# Designing a minibinder for aspartate 1-decarboxylase 1

Target, aspartate 1-decarboxylase 1: MRKLVAGKLHGIHVTEANLNYHGSITLDPDHCEAAGILPMEFVEIWNKNSGARISTYVILGERGSRCCILNGAAARTCQPDDPIIVCNSIYLDEAHITSLKPRIVTFDQDNHILDRLSYSVDIDTDGRYSFAILDEADEPLVIPALVSGA

Starting binder: GAERERAIRRAQYRLRKLLIAAKRAGEPPSEEAKALFREILRRLPPEEAGRFADFSDENFIEVVRELGPFLARRQGVAAGESIFEAIRRQ

Folding the sequences together gives this model.
Amino acid sequence: MRKLVAGKLHGIHVTEANLNYHGSITLDPDHCEAAGILPMEFVEIWNKNSGARISTYVILGERGSRCCILNGAAARTCQPDDPIIVCNSIYLDEAHITSLKPRIVTFDQDNHILDRLSYSVDIDTDGRYSFAILDEADEPLVIPALVSGA
Amino acid sequence: GAERERAIRRAQYRLRKLLIAAKRAGEPPSEEAKALFREILRRLPPEEAGRFADFSDENFIEVVRELGPFLARRQGVAAGESIFEAIRRQ
């Protein structure tokens, strides 16, 4: 079993840091659904400003609020307006890496969704991994090099 | 412009998948793979495409190997730029 990225909120901005609550991250259900993040799921959080890396679980805020609230001890690592990365994981046998297609969502300063993307992993003829970034229509935006071993 | 580059990326991605599938099946590259290769060349500036245009069944894979790095150079990310910023500027 391998721990693999399943979904990612890339560059979502902290809207509130609240030391007086139980440790968690409160997210907009619309954002969770876009990236395939479930409530009560543990996520890893990387703060692009401070470099801090923490893990906590997801609770749901108000739909449409675009909230991203760090609660409890997690709030010590973040300030409002910090851009963060929120990433959930899945445990899979490595044979399933090519079917995983993690969903990646990017954000503007006000937490409106900018991009809805996916990673696509392939194995070339030499047994090497490569990846592409696809849009919502599965059109390639970033592609692997042409393979030499065909 | 942007439509041409998208068409090149689409053809390149499809070509790659066909070459992988043919290799796994123990088969030579398909006529569809060669058609996609020609489609890529047709969309390149003539001065850039000429060096790849002369191929046969025997040397097709070698010419594909030469095209790969050339297309990668056209599709590079600028220094200091994230991959998501590069996607958005296209």

Every structure and binding change here is a computer prediction, not a laboratory measurement.

## Helix 1 and the binder's C-terminal end

Problem: Binder I20, on helix 1, rests against target D124 and T125. Is I20V positive, negative, or null for predicted affinity?

Solution: Null, most likely, so the starting binder remains the parent sequence. Valine keeps the contact with target D124 and gives up T125, suggesting that isoleucine's extra carbon adds little.

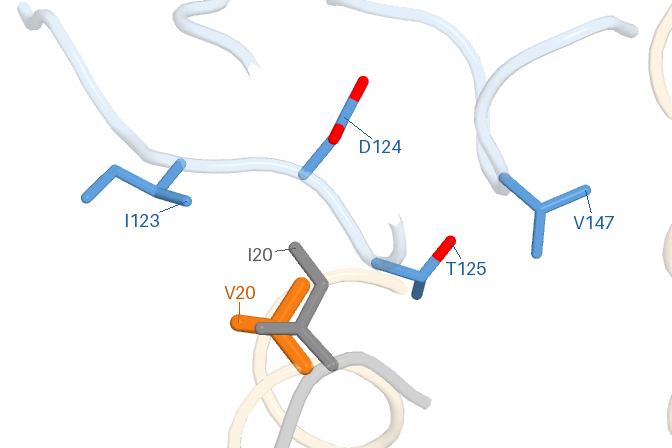
I20V, with the old side chain gray, the new one orange, and target residues including D124 and T125 blue. Dashes in these pictures mark polar contacts in a single prediction; the text follows the consensus of the predictions, so the two can differ.

Problem: Binder Y13 lies against target A132, L134, P140, I143 and P144. On helix 5, I87 touches target L141 and V142, and R88 pairs with target D115. Would Y13V, I87M and R88Y tighten or loosen the modelled grip?

Solution: Loosen it, the prediction says. The mutant cannot be placed reliably, so its contacts are unknown. Losing a broad ring or a salt bridge could each contribute.

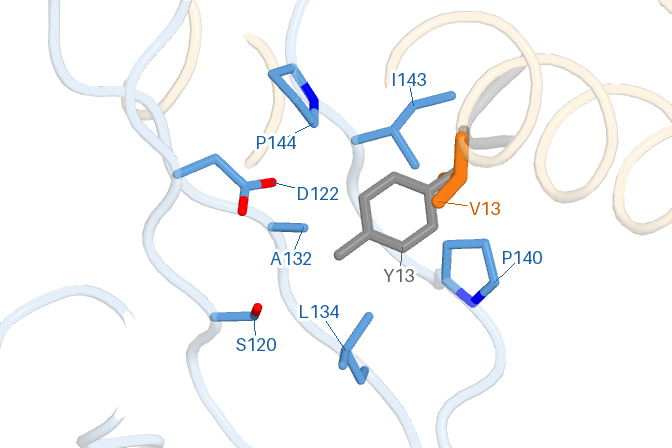
Y13V, overlaid on the parent pose, near target A132, L134 and P140.

Problem: Binder R16 forms a salt bridge with target D122, hydrogen-bonds to S130 and the A145 backbone, and touches P144 and V147. Binder F84 sits on target H10, I104, T106 and L117, and binder I87 on I133, L141 and V142. Do R16K, F84R and I87V impair predicted binding?

Solution: Yes, predicted binding is impaired, and no dependable arrangement emerges. Putting a charge on the largely nonpolar patch beneath F84 is one plausible cause.

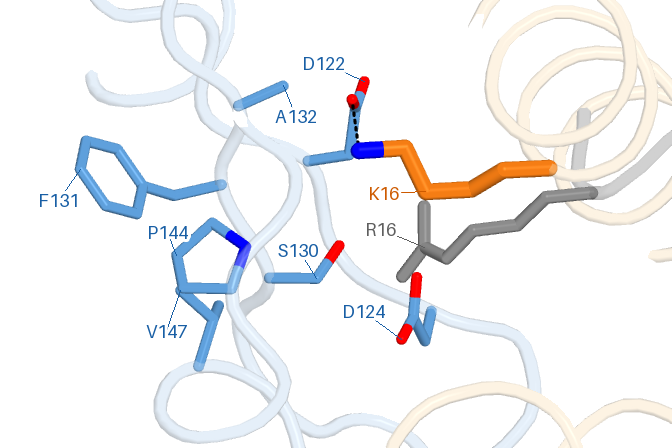
R16K beside target D122, S130 and P144.

Problem: Binder R16 pairs with target D122, I20 meets target D124 and T125, and Q90 grazes target L141. How would you classify R16F, I20V and Q90R for computed affinity: enhancing, neutral, or detrimental?

Solution: Enhancing, as computed, and all three swaps enter the parent sequence. F16 spreads across target D122, D124, P144 and L146, V20 stays on D124, and R90 hydrogen-bonds to the target's L141 backbone. Since I20V alone is neutral, the ring, the new bond, or both probably explain the gain.

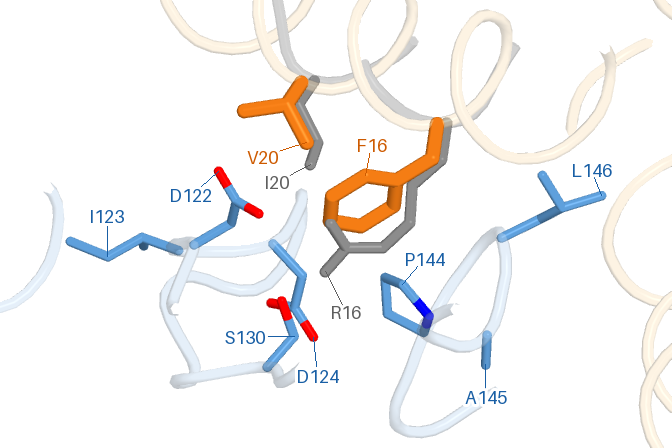
R16F and I20V near target D122, D124, P144 and L146.

## Helix 4, its adjoining loop and neighbouring helices

Problem: Binder L67, on helix 4, has no consistent target partner, while loop residue I83 touches target V142. Do you rate L67I with I83T positive, negative, or null for predicted affinity?

Solution: Positive, most likely, and both swaps are carried forward. I67 still lacks a partner, T83 only brushes target I133, and binder K23 loses a hydrogen bond to the target's T125 backbone. These contacts do not explain the gain.

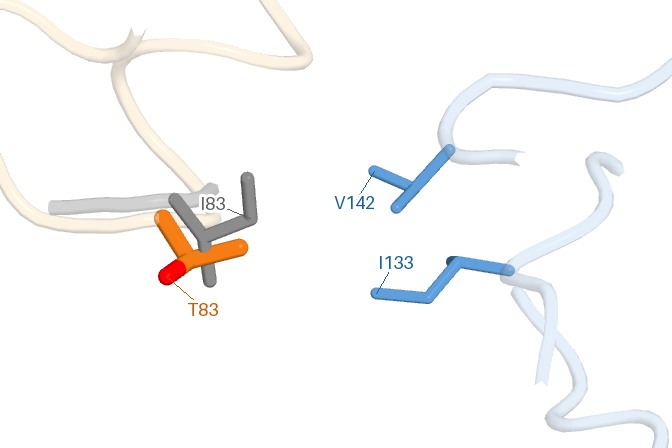
I83T beside target I133 and V142.

Problem: Binder V20 touches target D124, Q75 touches target I143 and bonds to its backbone, and R88 meets target L114 and D115. Would V20A, Q75E and R88E tighten or loosen the predicted grip?

Solution: Loosen it, in the model. A20 touches target D124 and T125, E75 only skims I143, and E88 trades D115 for target K8, H10 and Y119. Binder F84 also loses target H10, so the new polar bonds apparently fail to repay the losses.

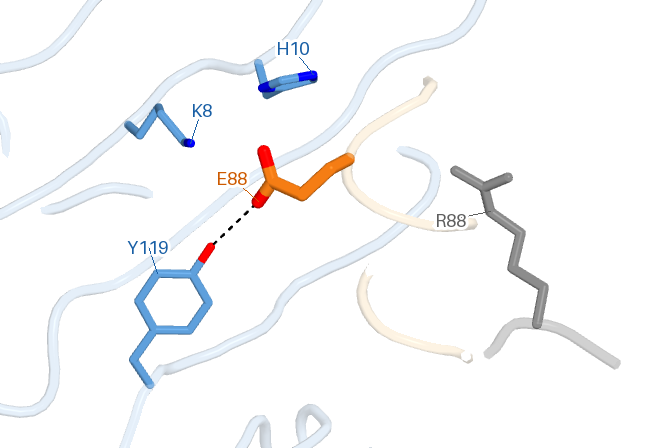
R88E near target K8, H10 and Y119, with the parent overlaid on the mutant pose.

Problem: Binder Y13 covers target A132, L134, P140, I143 and P144. Does Y13I impair predicted binding?

Solution: Yes, predicted binding is severely impaired, with no trustworthy placement. Hydrophobicity alone seems insufficient: a short, branched side chain probably cannot span strand and loop as tyrosine does.

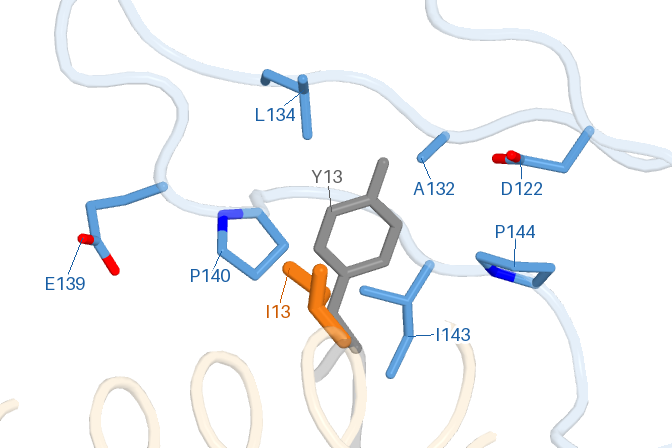
Y13I, overlaid on the parent pose, near target L134, P140 and I143.

Problem: Binder loop residue E81 makes no lasting target contact. Is E81L enhancing, neutral, or detrimental for computed affinity?

Solution: Strongly enhancing, by prediction, and L81 joins the parent sequence. It makes no lasting contact either, though binder R9 gains packing against target P140 and I143. The effect may be indirect, through loop shape or charge, but the contacts leave it unexplained.

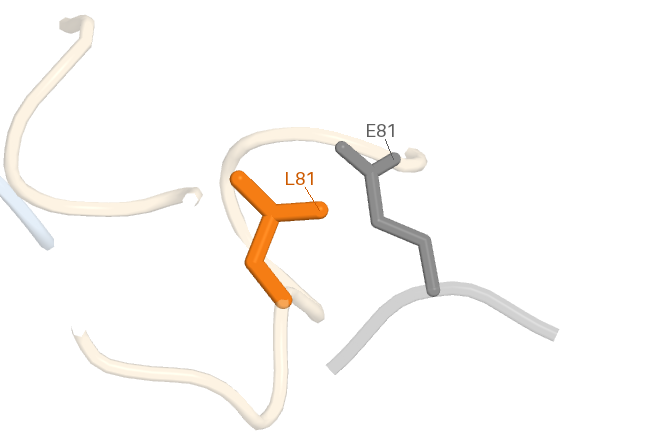
E81L, with the parent overlaid on the mutant pose and no target residue near enough to draw.

Problem: Binder R65 forms a salt bridge with target D126 and touches V147, while binder Q75 leans on target I143. Are R65N and Q75I together positive, negative, or null for predicted affinity?

Solution: Strongly negative, most likely, and the mutant's position is uncertain. Short, neutral asparagine cannot preserve the salt bridge, although Q75I may share the blame.

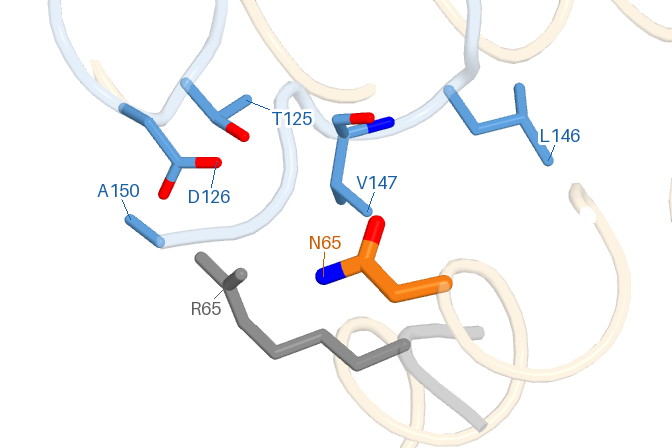
R65N, overlaid on the parent pose, near target D126 and V147.

## The middle of helix 1

Problem: Binder F16 lies across target D122, D124, P144 and L146. Would F16L tighten or loosen the modelled grip?

Solution: Loosen it greatly, as modelled. Leucine retains only target L146, and binder Y13 loses its packing on target P144. The flat ring seems to cover a surface that leucine cannot.

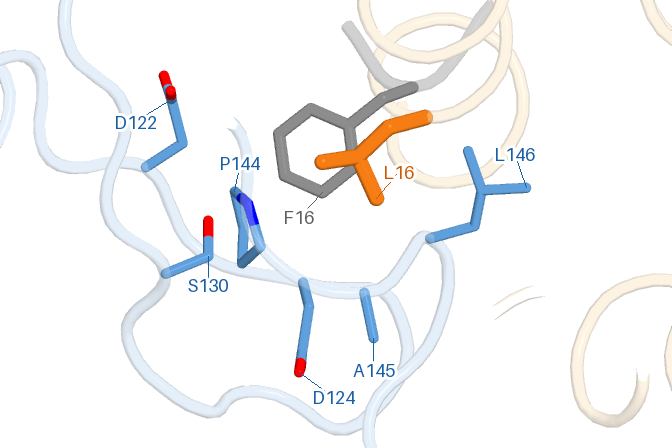
F16L among target D122, D124, P144 and L146.

Problem: Binder Y13 and F16 share target P144, while F16 and V20 share target D124. Do Y13F, F16L and V20E impair predicted binding?

Solution: Yes, predicted binding falls sharply, and no credible complex emerges. F16L alone could account for that, and glutamate may repel target D124. The value of the tyrosine hydroxyl remains unknown.

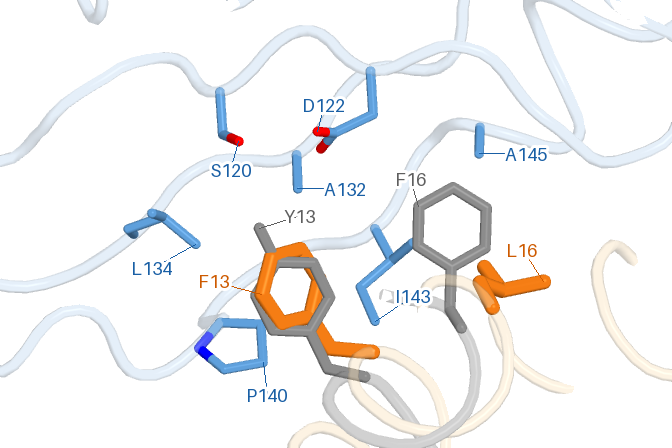
Y13F and F16L near target D122, L134 and I143.

Problem: Binder Q12 touches target I143, L15 touches target L146, and R88 pairs with target D115. Would you class Q12L, L15V and R88I as enhancing, neutral, or detrimental for computed affinity?

Solution: Highly detrimental, as computed. The binder shifts: L12 touches target I143 and V147, but V15 and binder V64 lose target L146, and I88 merely grazes target H10. Lost packing and the missing salt bridge may both matter.

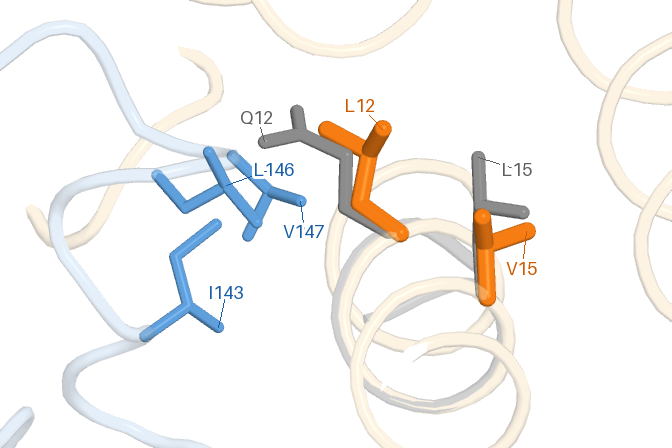
Q12L and L15V beside target I143, L146 and V147.

Problem: Binder F16 rests on target D122 and D124, and binder R88 on target L114 and D115. How do you rate F16E with R88T for predicted affinity: positive, negative, or null?

Solution: Very negative, most likely, with no reliable geometry to inspect. Glutamate would bring a negative charge to two aspartates, while threonine cannot form the salt bridge to target D115.

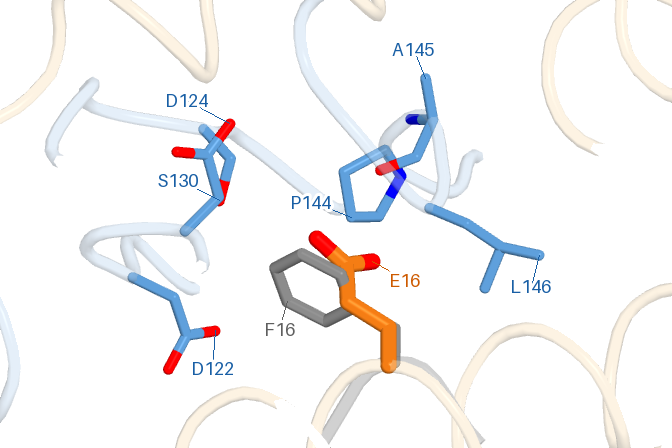
F16E, overlaid on the parent pose, near target D122 and D124.

Problem: Binder F16 reaches target P144 and L146, and binder I87 meets target L141 and V142. Would F16T and I87W tighten or loosen the predicted grip?

Solution: Loosen it considerably, by prediction. The binding arrangement is unresolved. Threonine may be too small for its site, tryptophan too bulky for its own, or both.

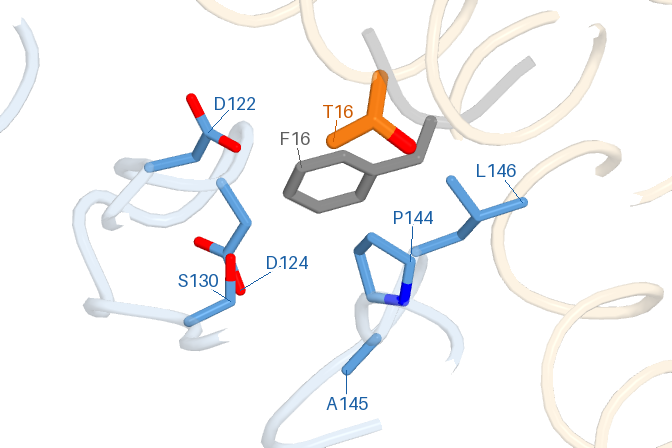
F16T near target D122, P144 and L146.

## The target's strands and the interface rim

Problem: Binder Y13 covers the patch around target L134, L19 brushes target T125, and F84 covers the patch around target I104. Do Y13N, L19Y and F84N impair predicted binding?

Solution: Yes, binding is expected to be far weaker, and the mutant finds no convincing position. Replacing two rings with small polar amides probably removes much of the nonpolar packing.

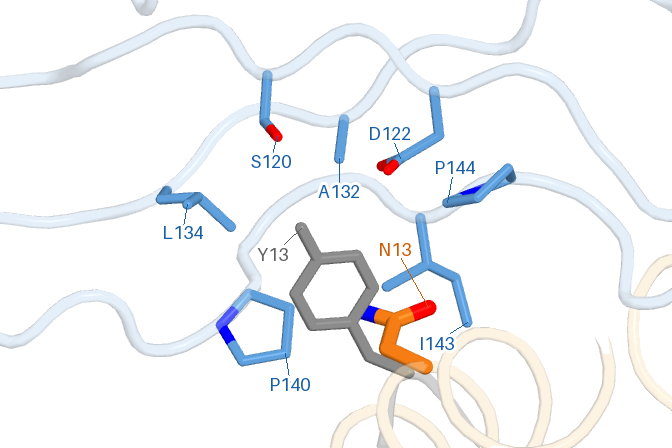
Y13N, overlaid on the parent pose, near target A132, L134 and P144.

Problem: Binder I61, on helix 4, has no regular target contact. Is I61M enhancing, neutral, or detrimental for computed affinity?

Solution: Neutral, as computed, so the parent sequence keeps I61. Methionine just reaches target V147, probably too lightly to matter.

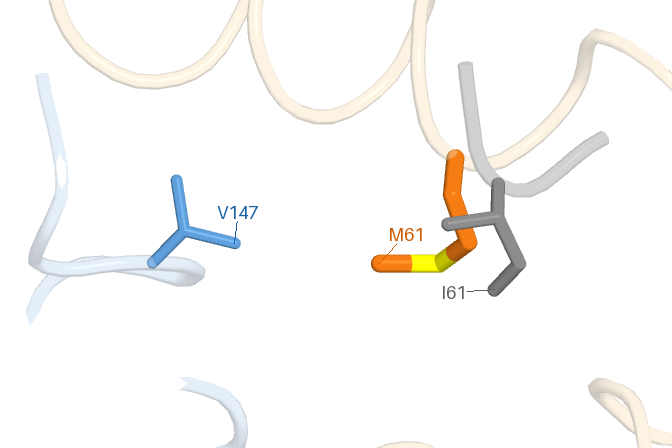
I61M beside target V147.

Problem: Binder F16 lies on target D122 and P144, L19 skims target T125, and F84 lies on target I104 and L117. Are F16M, L19F and F84M positive, negative, or null for predicted affinity?

Solution: Strongly negative, most likely, and the new contacts cannot be trusted. Flexible methionines may be poor substitutes for rigid rings, though no swap is isolated here.

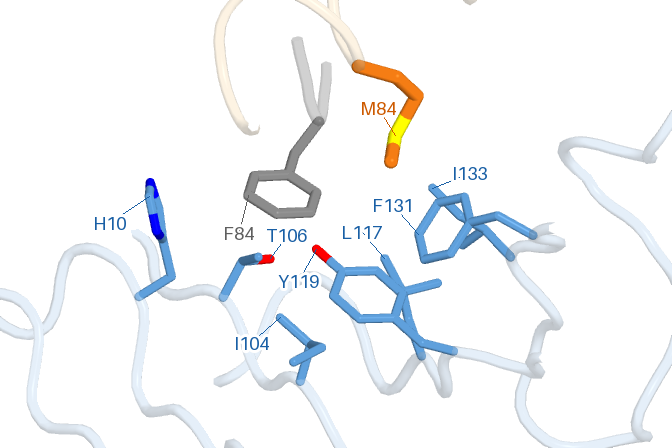
F84M, overlaid on the parent pose, near target H10, I104, T106 and L117.

Problem: Binder F84 occupies target H10, I104, T106 and L117, while binder I87 holds target L141 and V142. Would F84M and I87M tighten or loosen the modelled grip?

Solution: Loosen it markedly, in the model. M84 loses its hold, M87 moves onto target I104 and L117, and binder R88 and R90 lose contacts. This suggests that the original pair seats helix 5.

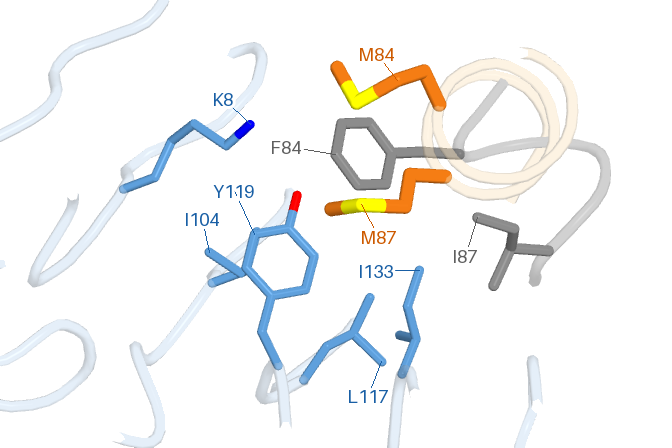
F84M and I87M near target I104 and L117, with the parent overlaid on the mutant pose.

Problem: Binder R10 forms a salt bridge with target E139, F16 touches target D122 and D124, and F84 touches target I104 and L117. Do R10H, F16Y and F84L impair predicted binding?

Solution: Yes, predicted binding is greatly impaired, leaving no assured placement. A lost salt bridge, an added hydroxyl or a missing ring could each be responsible.

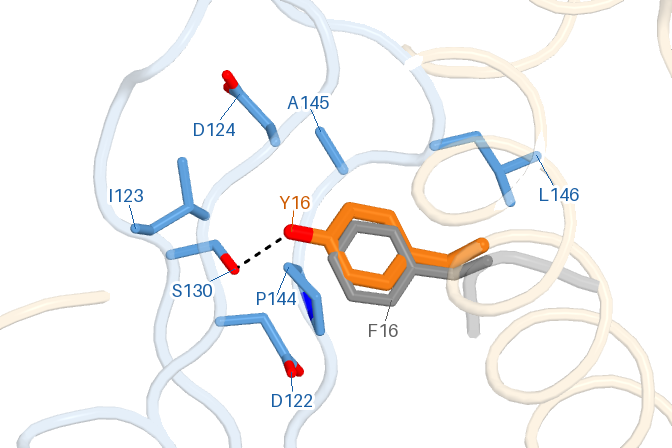
F16Y near target D122, D124 and S130.

## The whole interface

The best design carries R16F, I20V, L67I, E81L, I83T and Q90R. Its interface is modelled with confidence, and it is predicted to bind far better than the starting binder.

Final binder: GAERERAIRRAQYRLFKLLVAAKRAGEPPSEEAKALFREILRRLPPEEAGRFADFSDENFIEVVREIGPFLARRQGVAAGLSTFEAIRRR

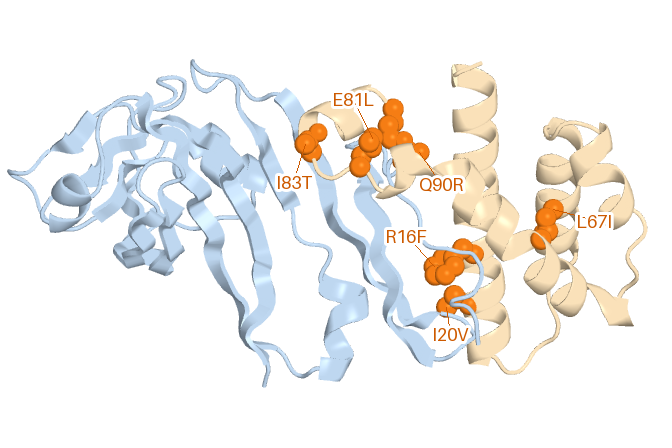
The final complex, with the target pale blue, the binder pale orange, and side chains that differ from the start as orange spheres.

The predictions favor rings at binder positions 13 and 16: tyrosine across target L134, P140 and I143, and phenylalanine across target D122, D124, P144 and L146. The lone aliphatic swap tried at each is very costly. They also favor binder F84 on the target's strands and I87 against target L141 and V142, although that evidence comes from combined swaps.

Around this core, the favored design keeps binder L15 and V64 on target L146, and sets binder R10, K17, R65 and R88 opposite target E139, D122, D126 and D115, respectively. Binder R90 bonds to the target's L141 backbone. Binder positions 20 and 61 tolerate conservative swaps, and leucine is strongly preferred to glutamate at 81 despite having no steady partner.

The predictions argue against shrinking the rings, putting charge on the nonpolar strand patch, placing acids beside the target's aspartates, and removing the arginines that pair with target D115 and D126.